Our target is a GNAT family N-acetyltransferase from Bacillaceae: MFEYYVMKGLTEFMINTDGGELWIAEVDGKMVGSIAITKSNDIVAQLRWFVLDENYHSMGIGKKLMETAIDFCKKQRYKHVYLWTVSILETARYLYRKYNFTLTEEKQNYEWTGSKLVEERWDLELFDEK

And we start from this 92-residue minibinder: REIVFSERNDDGSDIEIYPADSAEDFFKVFKALIDMFIEKFFGGNEEARARFRSRARFYKAVLEPANPIRQKKKKKKKKKKKKKKGGGKKKN

Co-folded model of the target and the binder:
Amino acid sequence: MFEYYVMKGLTEFMINTDGGELWIAEVDGKMVGSIAITKSNDIVAQLRWFVLDENYHSMGIGKKLMETAIDFCKKQRYKHVYLWTVSILETARYLYRKYNFTLTEEKQNYEWTGSKLVEERWDLELFDEK
Amino acid sequence: REIVFSERNDDGSDIEIYPADSAEDFFKVFKALIDMFIEKFFGGNEEARARFRSRARFYKAVLEPANPIRQKKKKKKKKKKKKKKGGGKKKN
């Protein structure tokens, strides 16, 4: 169940935020998006919970959220960041490519919608640049 | 809370980005992810949307007991927004 996986992930992160952070974007006090980094191990992080209100795509907020997350990963000294997404999310895939993520894995999911959808794993290698 | 980005748009609106630090903030993110998933995958099917929303309310009730700092409540009203995520801001 999709909502179960989201709730479980957020609850677990709320209890232990070591090595990670969740950011909220607001416009005039209205939440319009979010992004998070969670720790997988000392050198690997996962990008999670990246959402942006469709009415706010043209304001550069998605770019700023991604930059915030990537800058955090560099400051934490992570060497690798990965994420899972669904292939029909074309706007998000554009941003992942723009920030040098590459598609590395696909798998089928029947659990969330009752019909087939394709999940994608995207990976980013980080270099220490001063 | 610490604002990590702030900008005034051409139309006078303010953009702020800040770290989530309360149960209310986490619930906002949960709701946004659920709303986005509903819109993307169930937008034309009202029965499926209703069933999905019913299950989501159950999970909200589970979140409140899990956060001991949930004691601080604040003001305002709520809103509705949608977008999907996974590890990449869509859920995993």

Let's look at the site. The binder's second strand pairs with a target strand through backbone hydrogen bonds to L22, I24, E26 and D28. Its first helix covers a hydrophobic surface that includes target F2, V6, L10, W49 and I88, and its second helix lies against target E3, Y4 and M7. Every structure and binding effect here is computed, not measured.

We compare each mutant with the incumbent, the best design so far. Substitutions are always in the binder.

## Mutant 1: I17W

If we make I17W, the binder is predicted to bind worse. I17 sits on the pairing strand, among target W23, A25, K64 and L65. Tryptophan reaches target I61 but loses W23, and the binder shifts, which suggests the ring is too bulky here. We keep isoleucine.

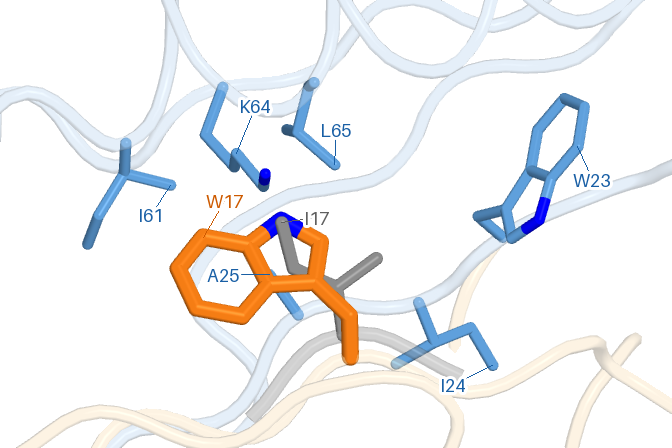
I17W near target W23, I61 and L65, with the old side chain gray, the new one orange and target residues blue. Throughout, dashed lines are the polar contacts of just the one model drawn; some don't hold up in repeat predictions, and the text doesn't count them.

## Mutant 2: K90E

Following K90E, the complex shows essentially unchanged predicted binding. This loop lysine rests against target L89, while glutamate finds no lasting partner. The pose moves, but that contact seems dispensable. The starting design stays.

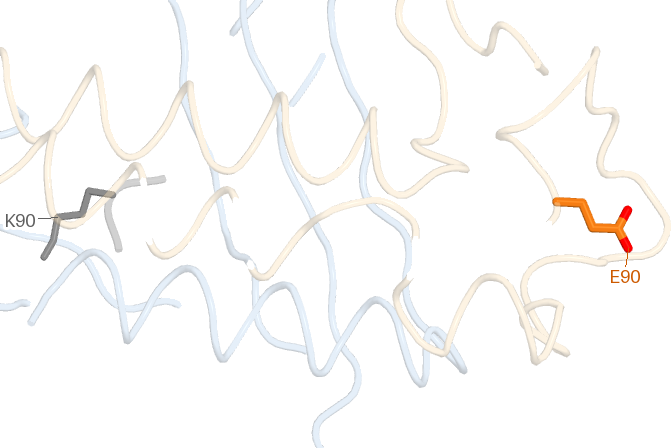
K90E, with the old binder laid onto the new pose and no target residue near enough to draw.

## Mutant 3: P19I

For the P19I variant, predicted affinity improves. Proline, on the pairing strand, touches target E21 and W23. Isoleucine keeps only E21, while binder R1 gains a salt bridge to target E26. The benefit may lie in the backbone, since beta-branched residues suit strands much better than proline does. We carry P19I forward.

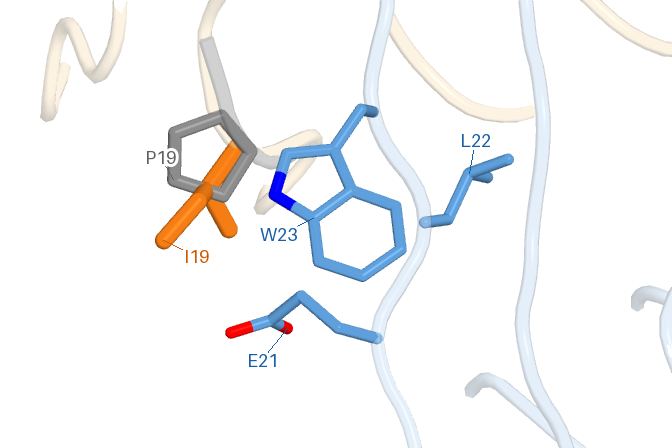
P19I beside target E21, L22 and W23.

## Mutant 4: F26Y, F37H, F41L, K91F

Now F26Y, F37H, F41L and K91F together: predicted to be on par with the incumbent. In the first helix, Y26 keeps target L10, F13, M14 and L22. H37 loses target W112 and T113, and L41 trades target V86, I88 and L117 for F2. Position 91 stays out of contact. The pose shifts, and the contacts don't explain why these losses cost so little. We adopt none of them.

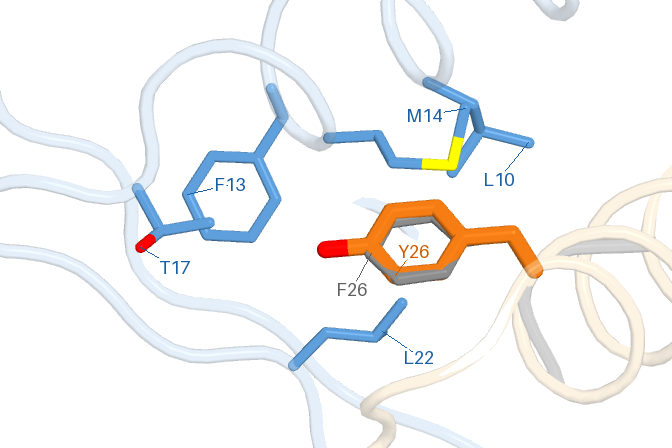
F26Y among target L10, F13, M14 and L22.

## Mutant 5: I19N, F30I, K76E, K85M

With I19N, F30I, K76E and K85M, the interaction is predicted to be disfavoured. N19 still meets target E21, I30 still meets target V6, M7 and L10, and the other two positions have no steady partners. But the binder moves, and its R1 loses the salt bridge. Poorer strand preference at 19 or less bulk at 30 could be responsible. The incumbent stands.

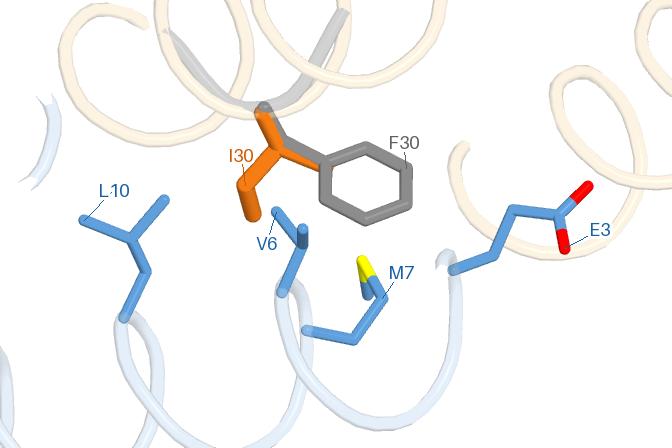
F30I against target E3, V6, M7 and L10.

## Mutant 6: P65A

According to the prediction, P65A binds better than the incumbent. Notice that neither residue makes steady contact with the target. Proline interrupts helical hydrogen bonding, so alanine plausibly lets the second helix settle differently. In the new pose, binder A66 reaches target I15, and binder Y59 hydrogen-bonds to target E3. We keep P65A.

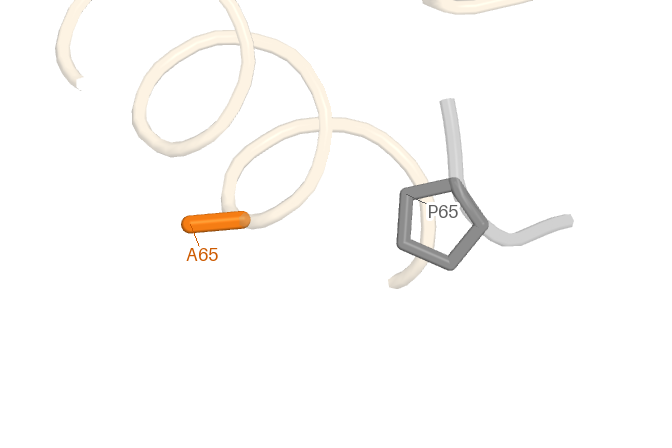
P65A, with the old binder superimposed on the new pose and no target residue within drawing range.

## Mutant 7: K73R

If K73R is made, we expect about equally good binding. Lysine, in the second helix, touches target I15. Arginine adds a hydrogen bond to target N16 and a salt bridge to D18, yet brings no clear gain, perhaps because water competes for these polar groups. The incumbent keeps lysine.

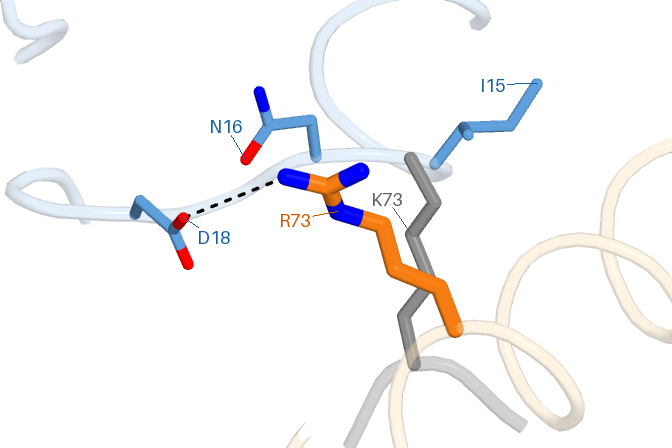
K73R beside target I15, N16 and D18.

## Mutant 8: E16L, F26W, V29Y, F37V

Following E16L, F26W, V29Y and F37V, modelled binding is severely impaired. L16 preserves the strand pairing, but the first helix sits differently. W26 exchanges target L10 for T17, Y29 leaves target L22 and I24 for L10 and W49, and V37 loses target W112 and T113. Crowding at 26 and 29 and a gap at 37 may outweigh the tyrosine's new hydrogen bonds, though we can't apportion blame. We discard all four.

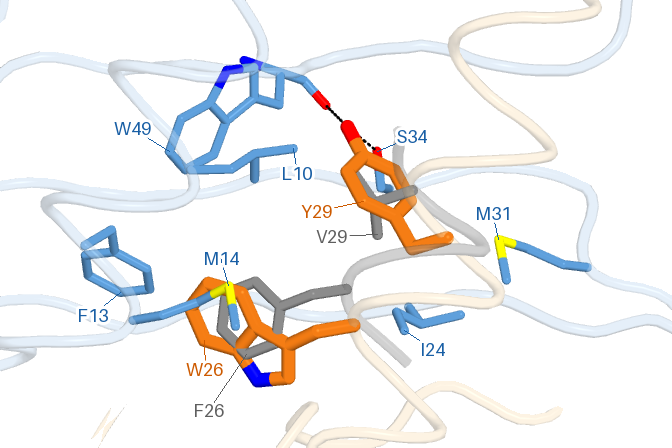
V29Y and F26W near target L10, F13, M14, S34 and W49.

## Mutant 9: F26W

For F26W alone, computed affinity declines. Tryptophan keeps phenylalanine's target partners, L10, F13, M14 and L22, and adds T17, while further along the helix binder M36 loses target L89. The larger ring may disturb how this particular design sits. Phenylalanine stays.

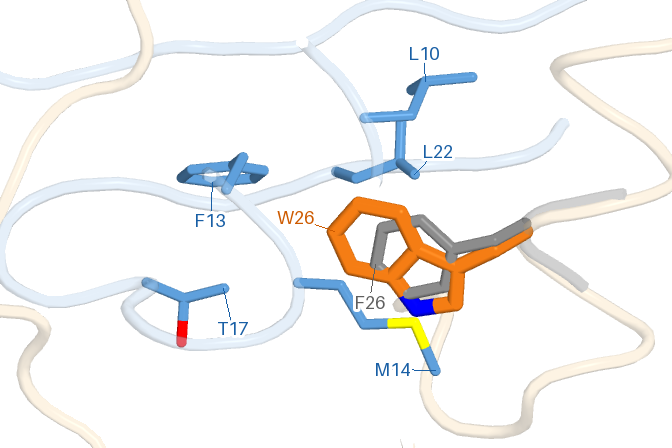
F26W among target L10, F13, M14, T17 and L22.

## Mutant 10: D14L, F26N, F41S, A66E

Next, D14L, F26N, F41S and A66E: expected to give a poorer binder. L14 keeps the hydrogen bonds to target D28. However, N26 retains only target M14, S41 merely grazes target I88 and T113, and E66 lets go of target M14 and I15. Making three hydrophobic contact positions polar is the likely cost, and we keep the incumbent.

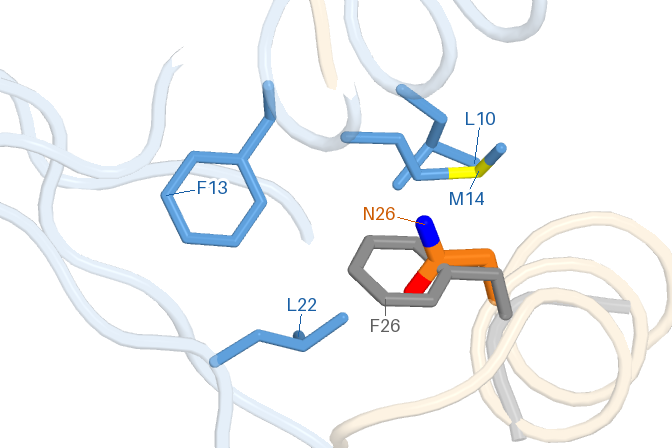
F26N facing target L10, F13, M14 and L22.

## Mutant 11: F41I

With F41I, the modelled interaction is essentially unaffected. Isoleucine holds target I88 and L117 while giving up V86 and T113. Apparently a smaller hydrophobic side chain is enough here, but without a gain the incumbent stays.

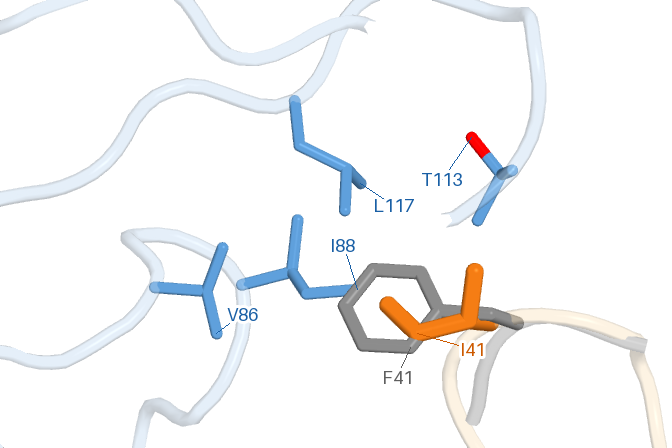
F41I beside target V86, I88, T113 and L117.

## Mutant 12: N9I, F41L, F52K, R55T

The prediction says that N9I, F41L, F52K and R55T together weaken binding. I9 leans more firmly on target M59, and L41 keeps most of its patch. Around target E3, though, K52 has no lasting contact, T55 cannot keep arginine's salt bridge, and binder Y59 loses its hydrogen bond. Binder R51 supplies a replacement bridge, which may not be enough. We drop the set.

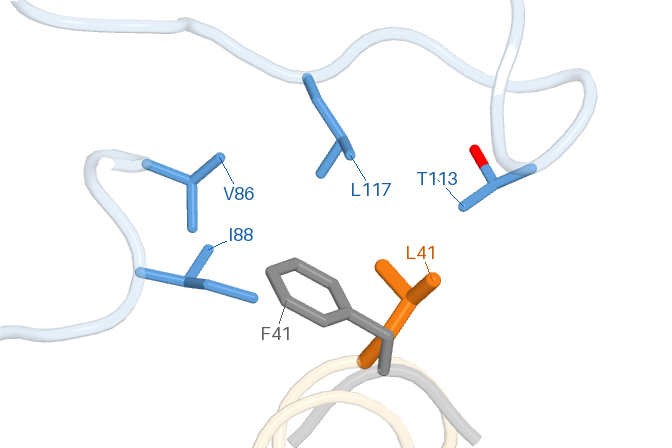
F41L near target V86, I88, T113 and L117.

## Mutant 13: D14L, F41I, L63F, K73R

If we combine D14L, F41I, L63F and K73R, the binder is predicted to bind better. L14 removes a negative charge beside target D28 while preserving the backbone pairing. F63, in the second helix, keeps target M7 and trades M14 for L10 and T11. I41 contacts target V86, I88 and L117, and R73 engages target N16 and D18.

F41I and K73R were each neutral alone, which points toward D14L, L63F or a combined effect. All four go forward.

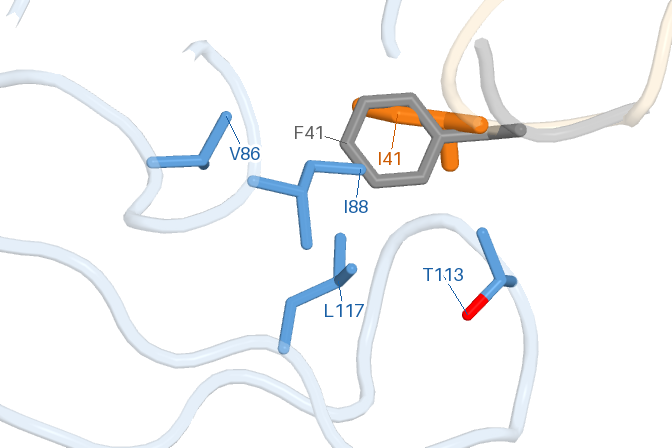
F41I with target V86, I88, T113 and L117 around it.

## Mutant 14: I17V, F58Y, A66L, K77F

Following I17V, F58Y, A66L and K77F, computed binding is about the same. V17 loses target K64, Y58 gives up a faint touch on target Y4 and M7, and L66 adds target T11. The salt bridges from binder positions 73 and 77 to target D18 both disappear. Gains and losses may cancel, or each may be small. The incumbent remains.

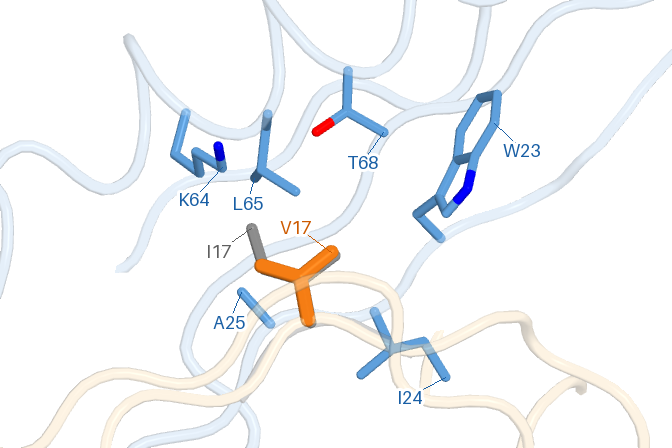
I17V among target W23, A25, K64 and L65.

## Mutant 15: F26W

For F26W on this incumbent, predicted affinity holds steady. Remember that it hurt earlier. Since F63 arrived at target L10, binder F26 no longer touches that residue, and tryptophan now picks up both L10 and T17 of the target. Tolerance for the larger ring seems to depend on its surroundings. We stay with phenylalanine.

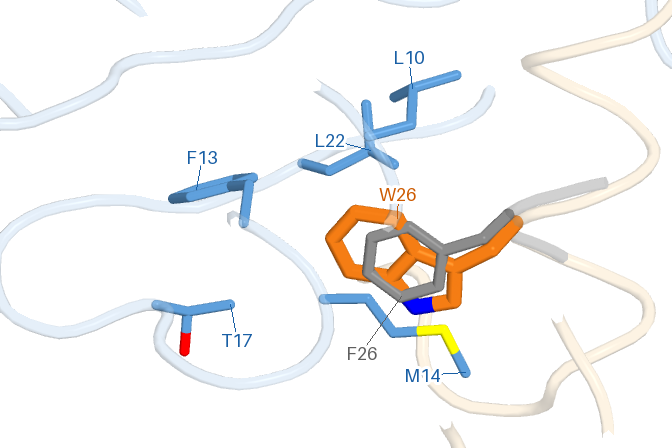
F26W against target L10, F13, M14, T17 and L22.

## Mutant 16: L14D, Y59F, A61P, R73K

Now L14D, Y59F, A61P and R73K: predicted to make a poorer binder. D14 restores the like charge beside target D28, F59 lacks the hydroxyl that bonded to target E3, and K73 loses target N16 and D18. P61 makes no steady contact but puts proline into the second helix. Any of these could contribute, and none is kept.

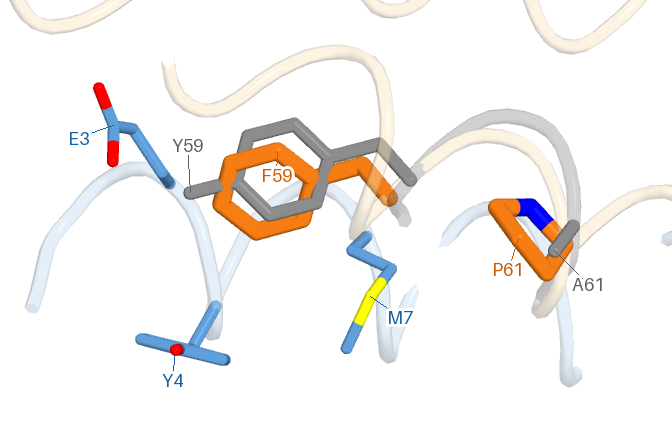
Y59F and A61P, with target E3, Y4 and M7.

## Mutant 17: S13T

With S13T, we expect the interaction to be unaffected. At this strand position, serine and threonine both only brush target V27, D28 and M59, so the extra methyl seems to have little to grip. Serine stays.

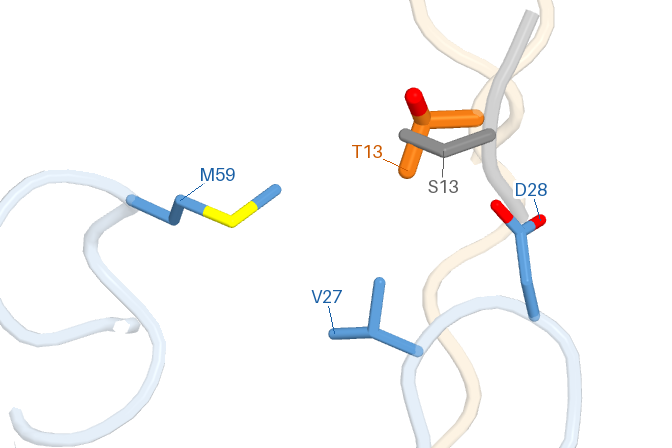
S13T near target V27, D28 and M59.

## What this target wants

The best design overall is mutant 13, carrying D14L, P19I, F41I, L63F, P65A and K73R. It is predicted to bind far better than the start, with a confidently modelled interface.

Here is its sequence: REIVFSERNDDGSLIEIYIADSAEDFFKVFKALIDMFIEKIFGGNEEARARFRSRARFYKAVFEAANPIRQKRKKKKKKKKKKKKGGGKKKN

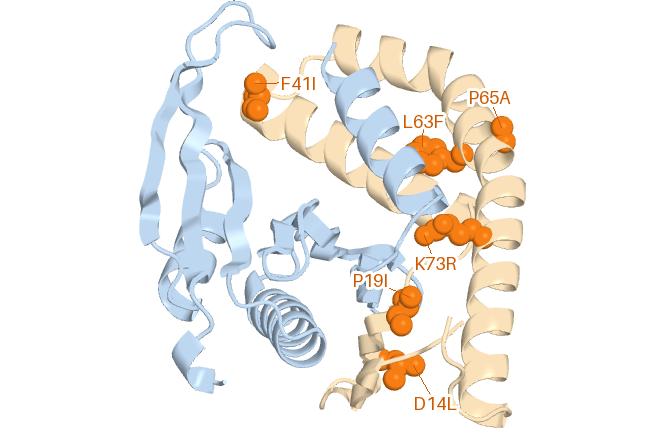
The final complex, with the target pale blue, the binder pale orange and side chains that differ from the start as orange spheres.

So what do the predictions favour? First, a regular strand through binder positions 14 to 20, paired with the target's edge. The preferred version has uncharged leucine at 14 opposite target D28, a medium-sized branched side chain at 17, and isoleucine at 19.

Second, they favour a hydrophobic face on the first helix: an aromatic ring at 26, compact V29, then F30, L33, I34 and F37. Position 41 accepts isoleucine as readily as phenylalanine. Several of these positions change only in groups or not at all, so their individual needs are less certain.

Third, they favour a second helix without proline, with Y59 and R55 addressing target E3 and F63 covering target M7, L10 and T11.

They discourage tryptophan at 17, enlarging 26 and 29 together, and polar replacements across the hydrophobic face, the last two on the evidence of combined substitutions. And added contacts alone don't ensure better predicted binding: both single substitutions that improve it replace a proline in a strand or helix.